# Mutations in a nanobody designed against Streptomyces recombination endonuclease VII

The target is recombination endonuclease VII from Streptomyces, possibly a single domain of it.

Target sequence: MNAHEMLPVPRAAGLAPERVTGKRCVWCGGADTVVLGPRLSVIGLALKRWHPRGCRPCTRREASRMHGIHITTCARCAHRDYCSDARALYELALYRQKSG

Starting nanobody, numbered sequentially along the chain: QLQLVESGGGLVQPGGSLRLSCEASGFTFSTYLMGWYRQAPGKQRELVAVIYSSGITARADSVKGRFTISRDNAKNTVYLQMNSLRPEDTAIYYCAKSLGLDDDLFPGAMKYWGKGTPVTVSS

The two are predicted to dock like this:
């Protein structure tokens, strides 16, 4: 699973339609978004698939936050085992954007 | 050490009932959403039902009206009551835990899985 798919997203049920549809950043409502991948969530009492997007600053911020949480809560990280998820989140938090 | 142990599977006739249990340990059970997933032979793992720490639940359309998820936080256990079982429900059933930080229920978003309990529905 890529790092974008690991980023926590707000509950879809409370979001303005533009954030749910991916026209705006799921976290801040800003423009210039990147794909985060699909999510499967409870909206109302139904399971729904939706496709959030996030702006680059929010994406980096959430990757950094998720990395910090992950390294303290993951059994592999706690036992000093190799963890590809932690590495992917760290790289996304640092700068893993397009080279340009 | 985090563990999820499923039990209660078996062989049952169509129309029958089973109750699956998943006993959890090694984390603060009451604060996490828990899910039941299943994987039939040759198919990908799919969500069956989810229960949030708040008690909110949801189910896949294929099991609506037949399956009920519940939890007992005092026993660190999540249950799946399966009624009106059909041959299509034949699968290995898995209990899963997320990190609790994310509004995503795809199997790939779940980090911790039990070993599974097999359910066979056959005449």
């Amino acid at each position: 699973m890529n790092a974008h798919e690991m980023l926590p997203v707000p509950r879809a049920a409370g979001l303005a339609p533009e954030r749910v549809t991916g026209k705006r950043c799921v976290w801040c409502g800003g423009a210039d978004t990147v794909v985060l991948g699909p999510r499967l969530s409870v909206i109302g009492l139904a399971l729904k698939r939706w496709h959030p997007r996030g702006c680059r600053p929010c994406t980096r911020r959430e990757a950094s936050r998720m990395h910090g949480i992950h390294i303290t809560t993951c059994a592999r990280c706690a036992h000093r085992d190799y963890c590809s998820d932690a590495r992917a989140l760290y790289e996304l938090a640092l700068y893993r954007q397009k080279s340009g | 050490q985090l563990q999820l142990v499923e039990s209660g599977g078996g062989l049952v006739q169509p129309g029958g009932s089973l109750r699956l249990s998943c006993e959890a340990s090694g984390f603060t059970f009451s604060t996490y959403l828990m899910g039941w997933y299943r994987q039939a032979p040759g198919k990908q793992r799919e969500l069956v039902a989810v229960i949030y720490s708040s008690g909110i639940t949801a189910r896949a359309d294929s099991v609506k009206g037949r399956f009920t998820i519940s939890r007992d936080n005092a026993k660190n256990t999540v249950y799946l009551q399966m009624n009106s079982l059909r041959p299509e429900d034949t699968a290995i059933y898995y209990c899963a835990k997320s990190l609790g930080l994310d509004d995503d229920l795809f199997p790939g978003a779940m980090k911790y899985w039990g070993k599974g309990t097999p359910v066979t529905v056959s005449s």

All structures and effects described here are computed predictions rather than measurements, and real binding may differ.

Step 1. Methionine in place of Leu101, in the nanobody's CDR3, is predicted to diminish binding. Leucine rests against target Pro8 and Ile69, whereas the more flexible methionine finds no stable contact. A salt bridge appears between binder Asp104 and target Arg39 but apparently does not compensate, and the starting design remains the current lead.

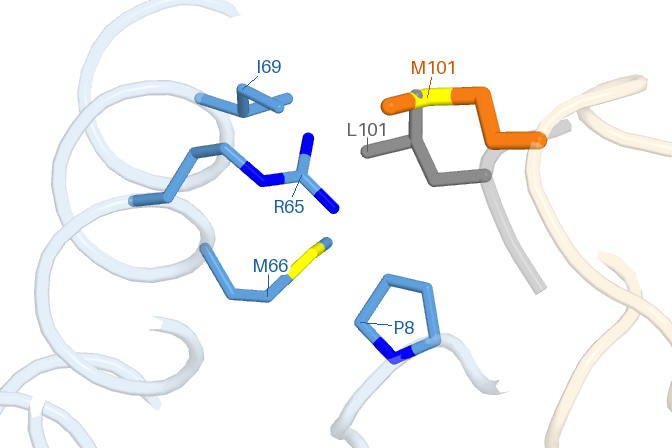
Methionine (orange) in place of Leu101 (gray), with target Pro8, Arg65, Met66 and Ile69 in blue. Here and below, any dashes link polar atoms that lie close in one sampled model; the text counts only contacts that most of the models share.

Step 2. With valine in place of Phe106 in CDR3, predicted affinity falls sharply. The phenylalanine ring lies against target Pro38, Arg39, Leu40 and Arg49, and the variant cannot be placed reliably on the target. Valine is probably too short to span this surface.

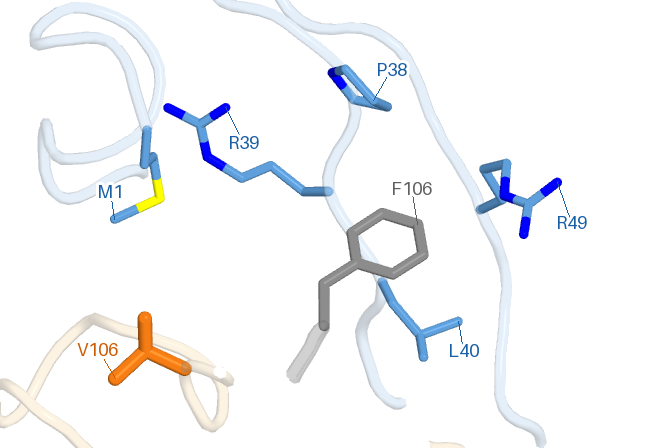
Valine in place of Phe106, overlaid on the earlier pose, with target Pro38, Arg39, Leu40 and Arg49.

Step 3. Proline in place of Lys111, late in CDR3, has a strongly negative predicted effect. The lysine has no persistent contact with the target, so lost contacts do not explain why the binding mode becomes uncertain. Proline may distort the loop by restricting its backbone.

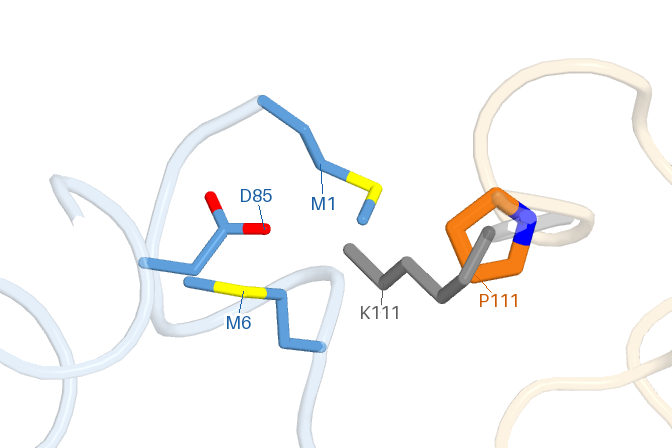
Proline in place of Lys111, overlaid on the earlier pose, with target Met1, Met6 and Asp85.

Step 4. The variant with methionine in place of Ala58, in CDR2, is expected to be a much weaker binder. Alanine sits against target Val42 and Leu47, and no well-defined complex emerges with methionine. This hydrophobic patch may leave little room for a long side chain.

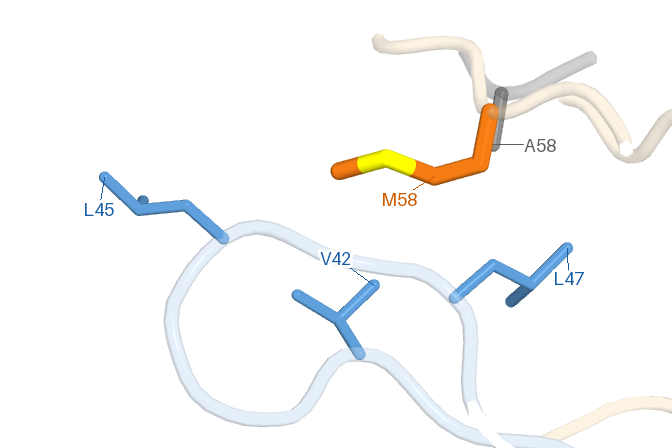
Methionine in place of Ala58, with target Val42, Leu45 and Leu47.

Step 5. Isoleucine in place of Asp102 in CDR3 is predicted to diminish binding greatly. Aspartate contacts target Pro8, and although a hydrophobic residue might seem a good neighbor for proline, the variant has no dependable placement. The loop may need a small, polar side chain here.

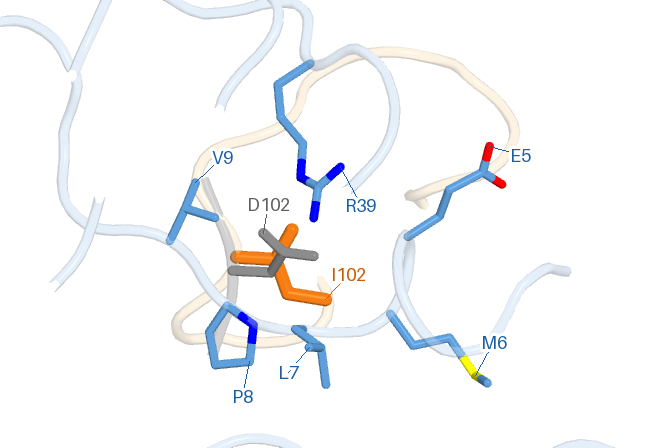
Isoleucine in place of Asp102, with target Leu7, Pro8, Val9 and Arg39.

Step 6. For isoleucine in place of Asp104, also in CDR3, the predicted effect is strongly negative. Aspartate lies along target Arg39 and hydrogen bonds to the backbone of target Leu40. An isoleucine side chain cannot make that bond, which may be why the modelled complex becomes unreliable. The starting design is still the current lead.

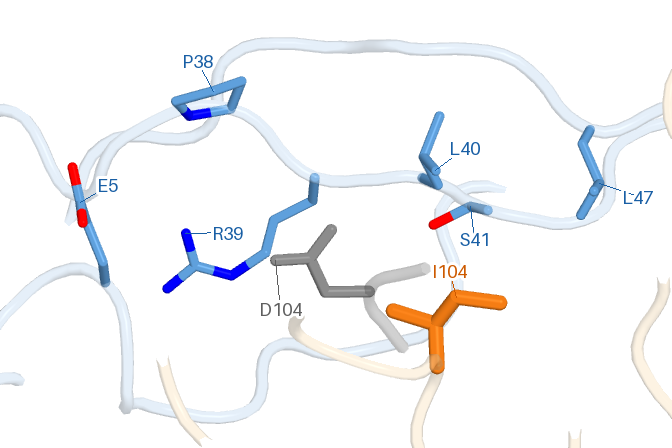
Isoleucine in place of Asp104, with target Pro38, Arg39, Leu40 and Ser41.

Step 7. With tyrosine in place of Leu101, the nanobody is predicted to bind more tightly, and this variant becomes the current lead. Leucine's packing against target Pro8 and Ile69 gives way to only glancing contact with Pro8, Val9 and Arg65. Elsewhere, binder Asp103 gains a main-chain hydrogen bond with target Val9, and binder Asp104 forms a salt bridge with target Arg39. The benefit may therefore come from how the loop settles, although the salt bridge alone is an unlikely explanation because it also appears in step 1.

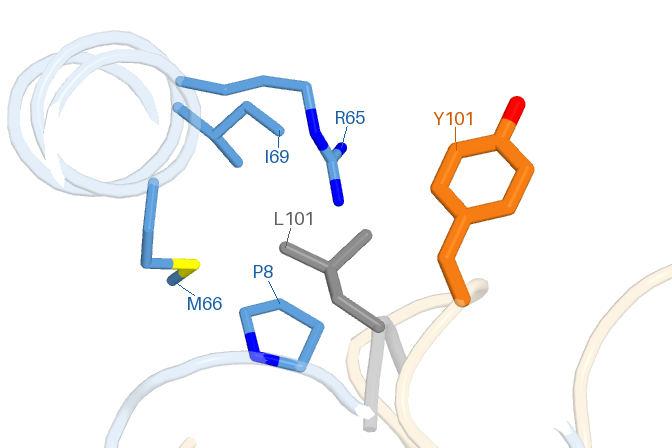
Tyrosine in place of Leu101, with target Pro8, Arg65, Met66 and Ile69.

Step 8. Lysine in place of Val50 in CDR2 is combined with proline in place of Asp103 in CDR3, and predicted affinity falls steeply. Val50 only grazes target Val42 and Leu47, while Asp103 lies against target Arg11 and hydrogen bonds with Val9, Ala12 and Ser41. The variant adopts no credible binding mode. Lysine brings a charge beside hydrophobic residues, and proline removes both a carboxylate and a backbone NH, so either could be responsible.

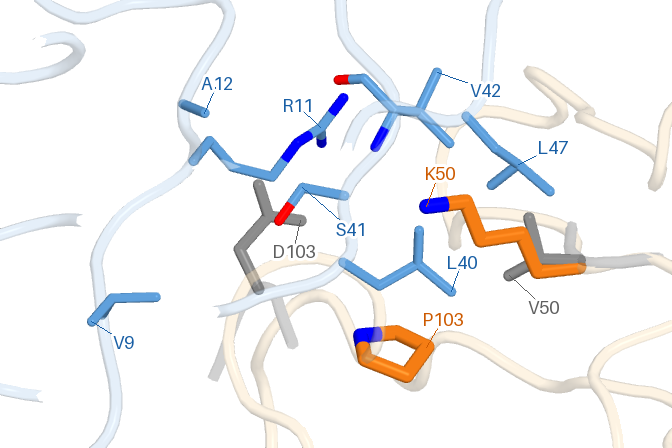
Lysine in place of Val50 and proline in place of Asp103, overlaid on the earlier pose, with target Val9, Arg11, Ala12, Ser41, Val42 and Leu47.

Step 9. Valine in place of Phe106, together with phenylalanine in place of Lys111, is expected to give a far weaker binder. Its position on the target is unresolved, as in step 2. Losing the ring that covers target Pro38, Arg39, Leu40 and Arg49 could be sufficient cause, so the effect at position 111, where lysine still lacks a stable contact, cannot be separated.

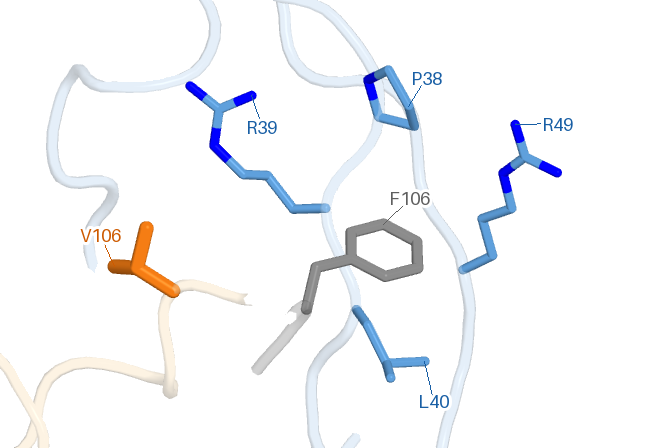
Valine in place of Phe106, overlaid on the earlier pose, with target Pro38, Arg39, Leu40 and Arg49.

Step 10. Asparagine in place of Asp104 is predicted to boost binding and joins Tyr101 in the current lead. The amide gives up the salt bridge with target Arg39 but still lies against that residue and bonds to the backbone of target Leu40. Binder Tyr52 gains a hydrogen bond to the backbone of target Val42 and binder Leu99 meets target Met66, while binder Leu47 loses contact with target Leu40. Taken with step 6, this suggests that position 104 needs a compact hydrogen-bonding group more than a charge.

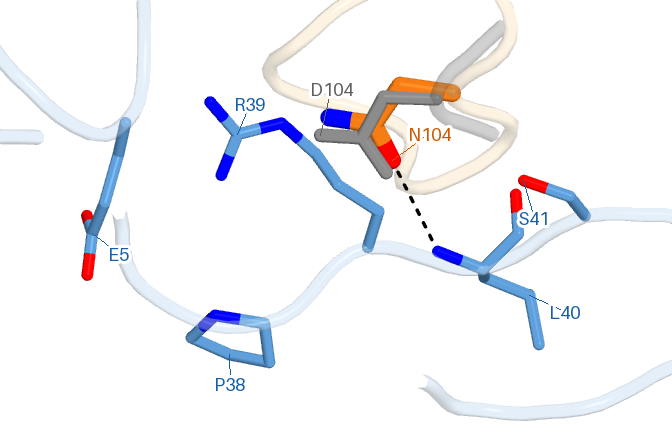
Asparagine in place of Asp104, with target Pro38, Arg39, Leu40 and Ser41.

Step 11. With glutamine in place of Phe106, the design is predicted to bind much more weakly. Glutamine keeps the contact with target Arg39 but loses Pro38, Leu40 and Arg49. Binder Tyr52 also loses its hydrogen bond to target Val42, although binder Leu47 regains target Leu40. A flexible polar chain seems a poor substitute for the broad face of a ring.

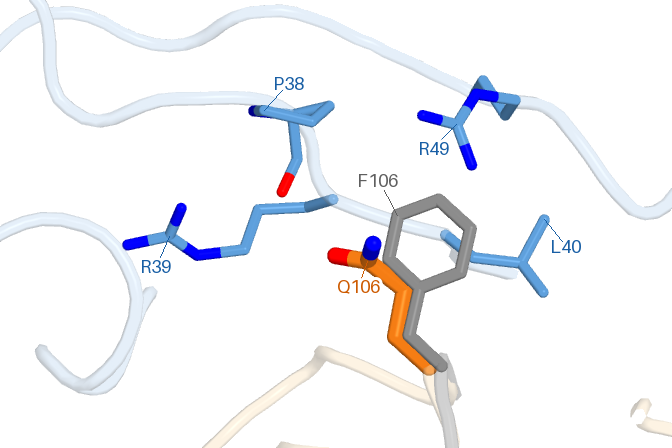
Glutamine in place of Phe106, with target Pro38, Arg39, Leu40 and Arg49.

Step 12. Aspartate in place of Leu33 in CDR1 is paired with phenylalanine in place of Leu105 in CDR3; predicted affinity rises, and both enter the current lead. Leu33 has no lasting target contact, whereas Asp33 forms a salt bridge with target Arg11. Phe105 retains the main-chain hydrogen bond with target Leu40 but not leucine's packing against Leu40 and Ser41. Binder Leu47, Ala58 and Tyr101 gain contacts with target Leu40, Ala46 and Met66, respectively, while binder Leu99 leaves Met66. The new charge pair is a plausible contributor, but neither mutation is tested alone.

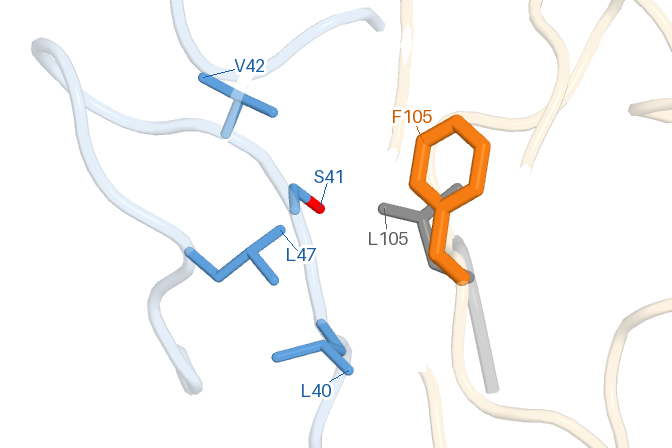
Phenylalanine in place of Leu105, with target Leu40, Ser41, Val42 and Leu47.

Step 13. Methionine in place of Ala58, now on the current lead, has a negative predicted effect. It keeps alanine's contacts with target Val42, Ala46 and Leu47 and adds Leu45, and binder Val50 comes to rest against target Leu47. These added contacts do not explain the decline, but together with step 4 the result suggests that a small residue allows a better fit.

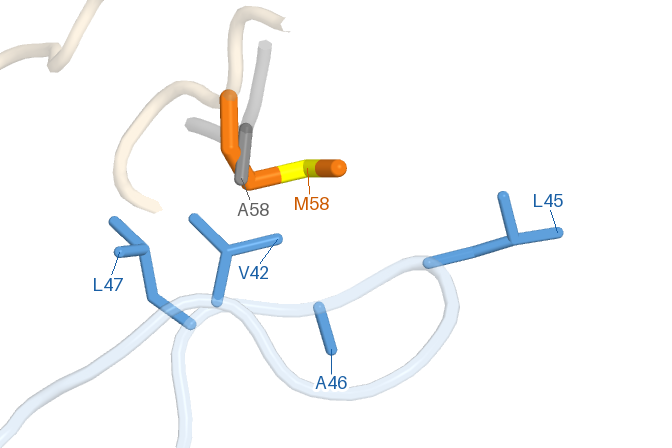
Methionine in place of Ala58, with target Val42, Leu45, Ala46 and Leu47.

Step 14. Tyrosine in place of Phe106 leaves predicted affinity essentially unchanged, and the current lead keeps phenylalanine. Tyrosine still covers target Pro38, Arg39 and Leu40, though it loses Arg49. Set against valine and glutamine, this points to the aromatic ring as the important feature.

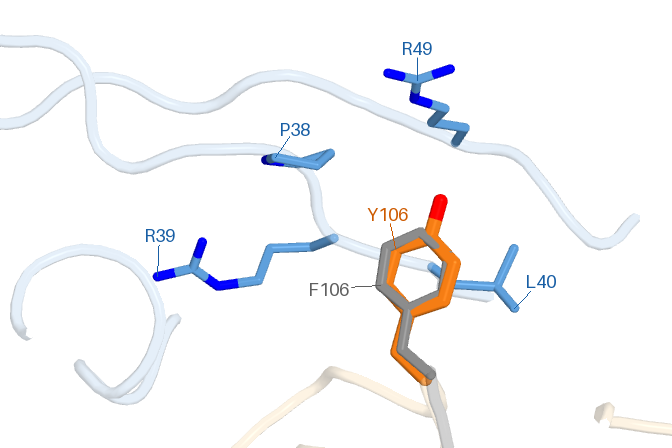
Tyrosine in place of Phe106, with target Pro38, Arg39, Leu40 and Arg49.

Step 15. For leucine in place of Tyr52 in CDR2, the predicted effect is roughly neutral, and the mutation is not carried forward. Leucine stays against target Val42 but lacks tyrosine's hydrogen bond to that residue's backbone and its contact with target Arg11. A new salt bridge between binder Asp103 and target Arg11 may offset these losses.

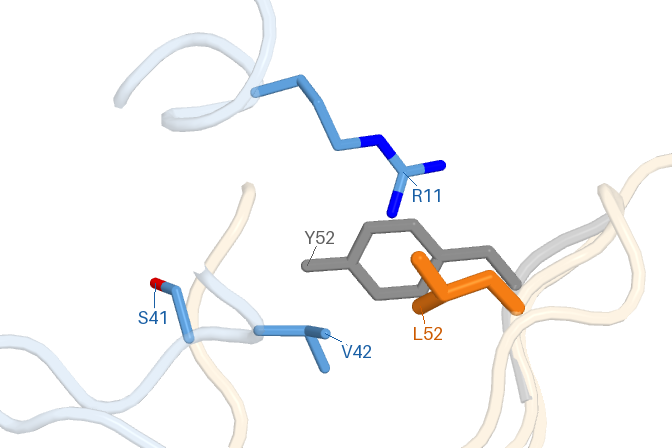
Leucine in place of Tyr52, with target Arg11, Ser41 and Val42.

Step 16. Valine in place of Asp103 is predicted to diminish binding severely and is not retained. It lies against target Val9, Pro10 and Arg11, and its backbone still bonds to Ser41, but the hydrogen bonds to the Val9 and Ala12 backbones disappear. Binder Tyr52 and Asp102 also lose their bonds to target Val42 and Val9, respectively. Hydrophobic contact apparently cannot replace this polar network.

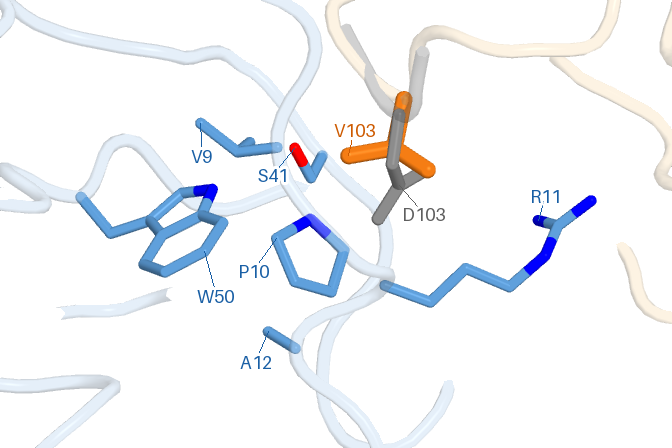
Valine in place of Asp103, with target Val9, Pro10, Arg11, Ala12 and Ser41.

The best design overall is that of step 12, which carries Asp33, Tyr101, Asn104 and Phe105. Its interface is modelled with confidence, and it is predicted to bind far more tightly than the starting nanobody.

Final sequence: QLQLVESGGGLVQPGGSLRLSCEASGFTFSTYDMGWYRQAPGKQRELVAVIYSSGITARADSVKGRFTISRDNAKNTVYLQMNSLRPEDTAIYYCAKSLGYDDNFFPGAMKYWGKGTPVTVSS

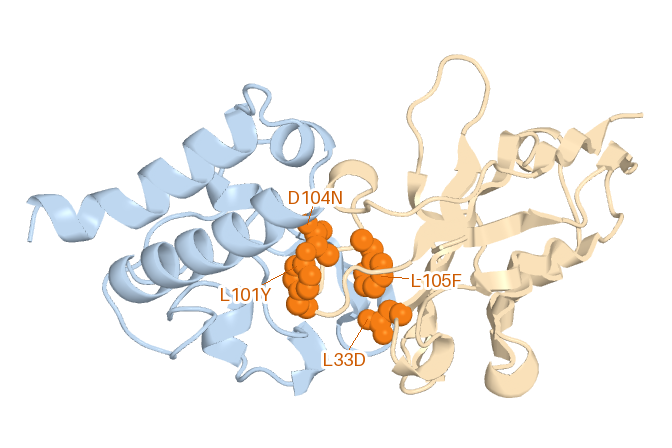
The whole final complex, with the target in pale blue, the binder in pale orange and side chains that differ from the start as orange spheres.

Against this target, the predictions favor an interface carried by CDR3 positions 101 to 106, with a polar center that hydrogen bonds to the target's backbone. Binder Asp102 bonds to target Val9, Asp103 to Val9, Ala12 and Ser41, and Asn104 to Leu40, where the neutral amide is preferred to aspartate. Position 105 pairs its main chain with target Leu40 as either leucine or phenylalanine. Aromatic residues are favored at both ends of this stretch: tyrosine at 101, beside target Pro8, Met66 and Ile69, and phenylalanine or tyrosine at 106, over target Pro38 to Leu40.

Outside CDR3, the predictions favor a small residue at 58 against target Val42, Ala46 and Leu47, with the binder's framework Leu47 adding hydrophobic contact nearby. Position 52 accepts tyrosine or leucine. Aspartate at 33, facing target Arg11, is favored at least in combination with Phe105. The predictions argue against branched hydrophobic residues at 102 to 104, loss of the ring at 106, methionine at 58 or 101, proline at 111, and the pairing of lysine at 50 with proline at 103.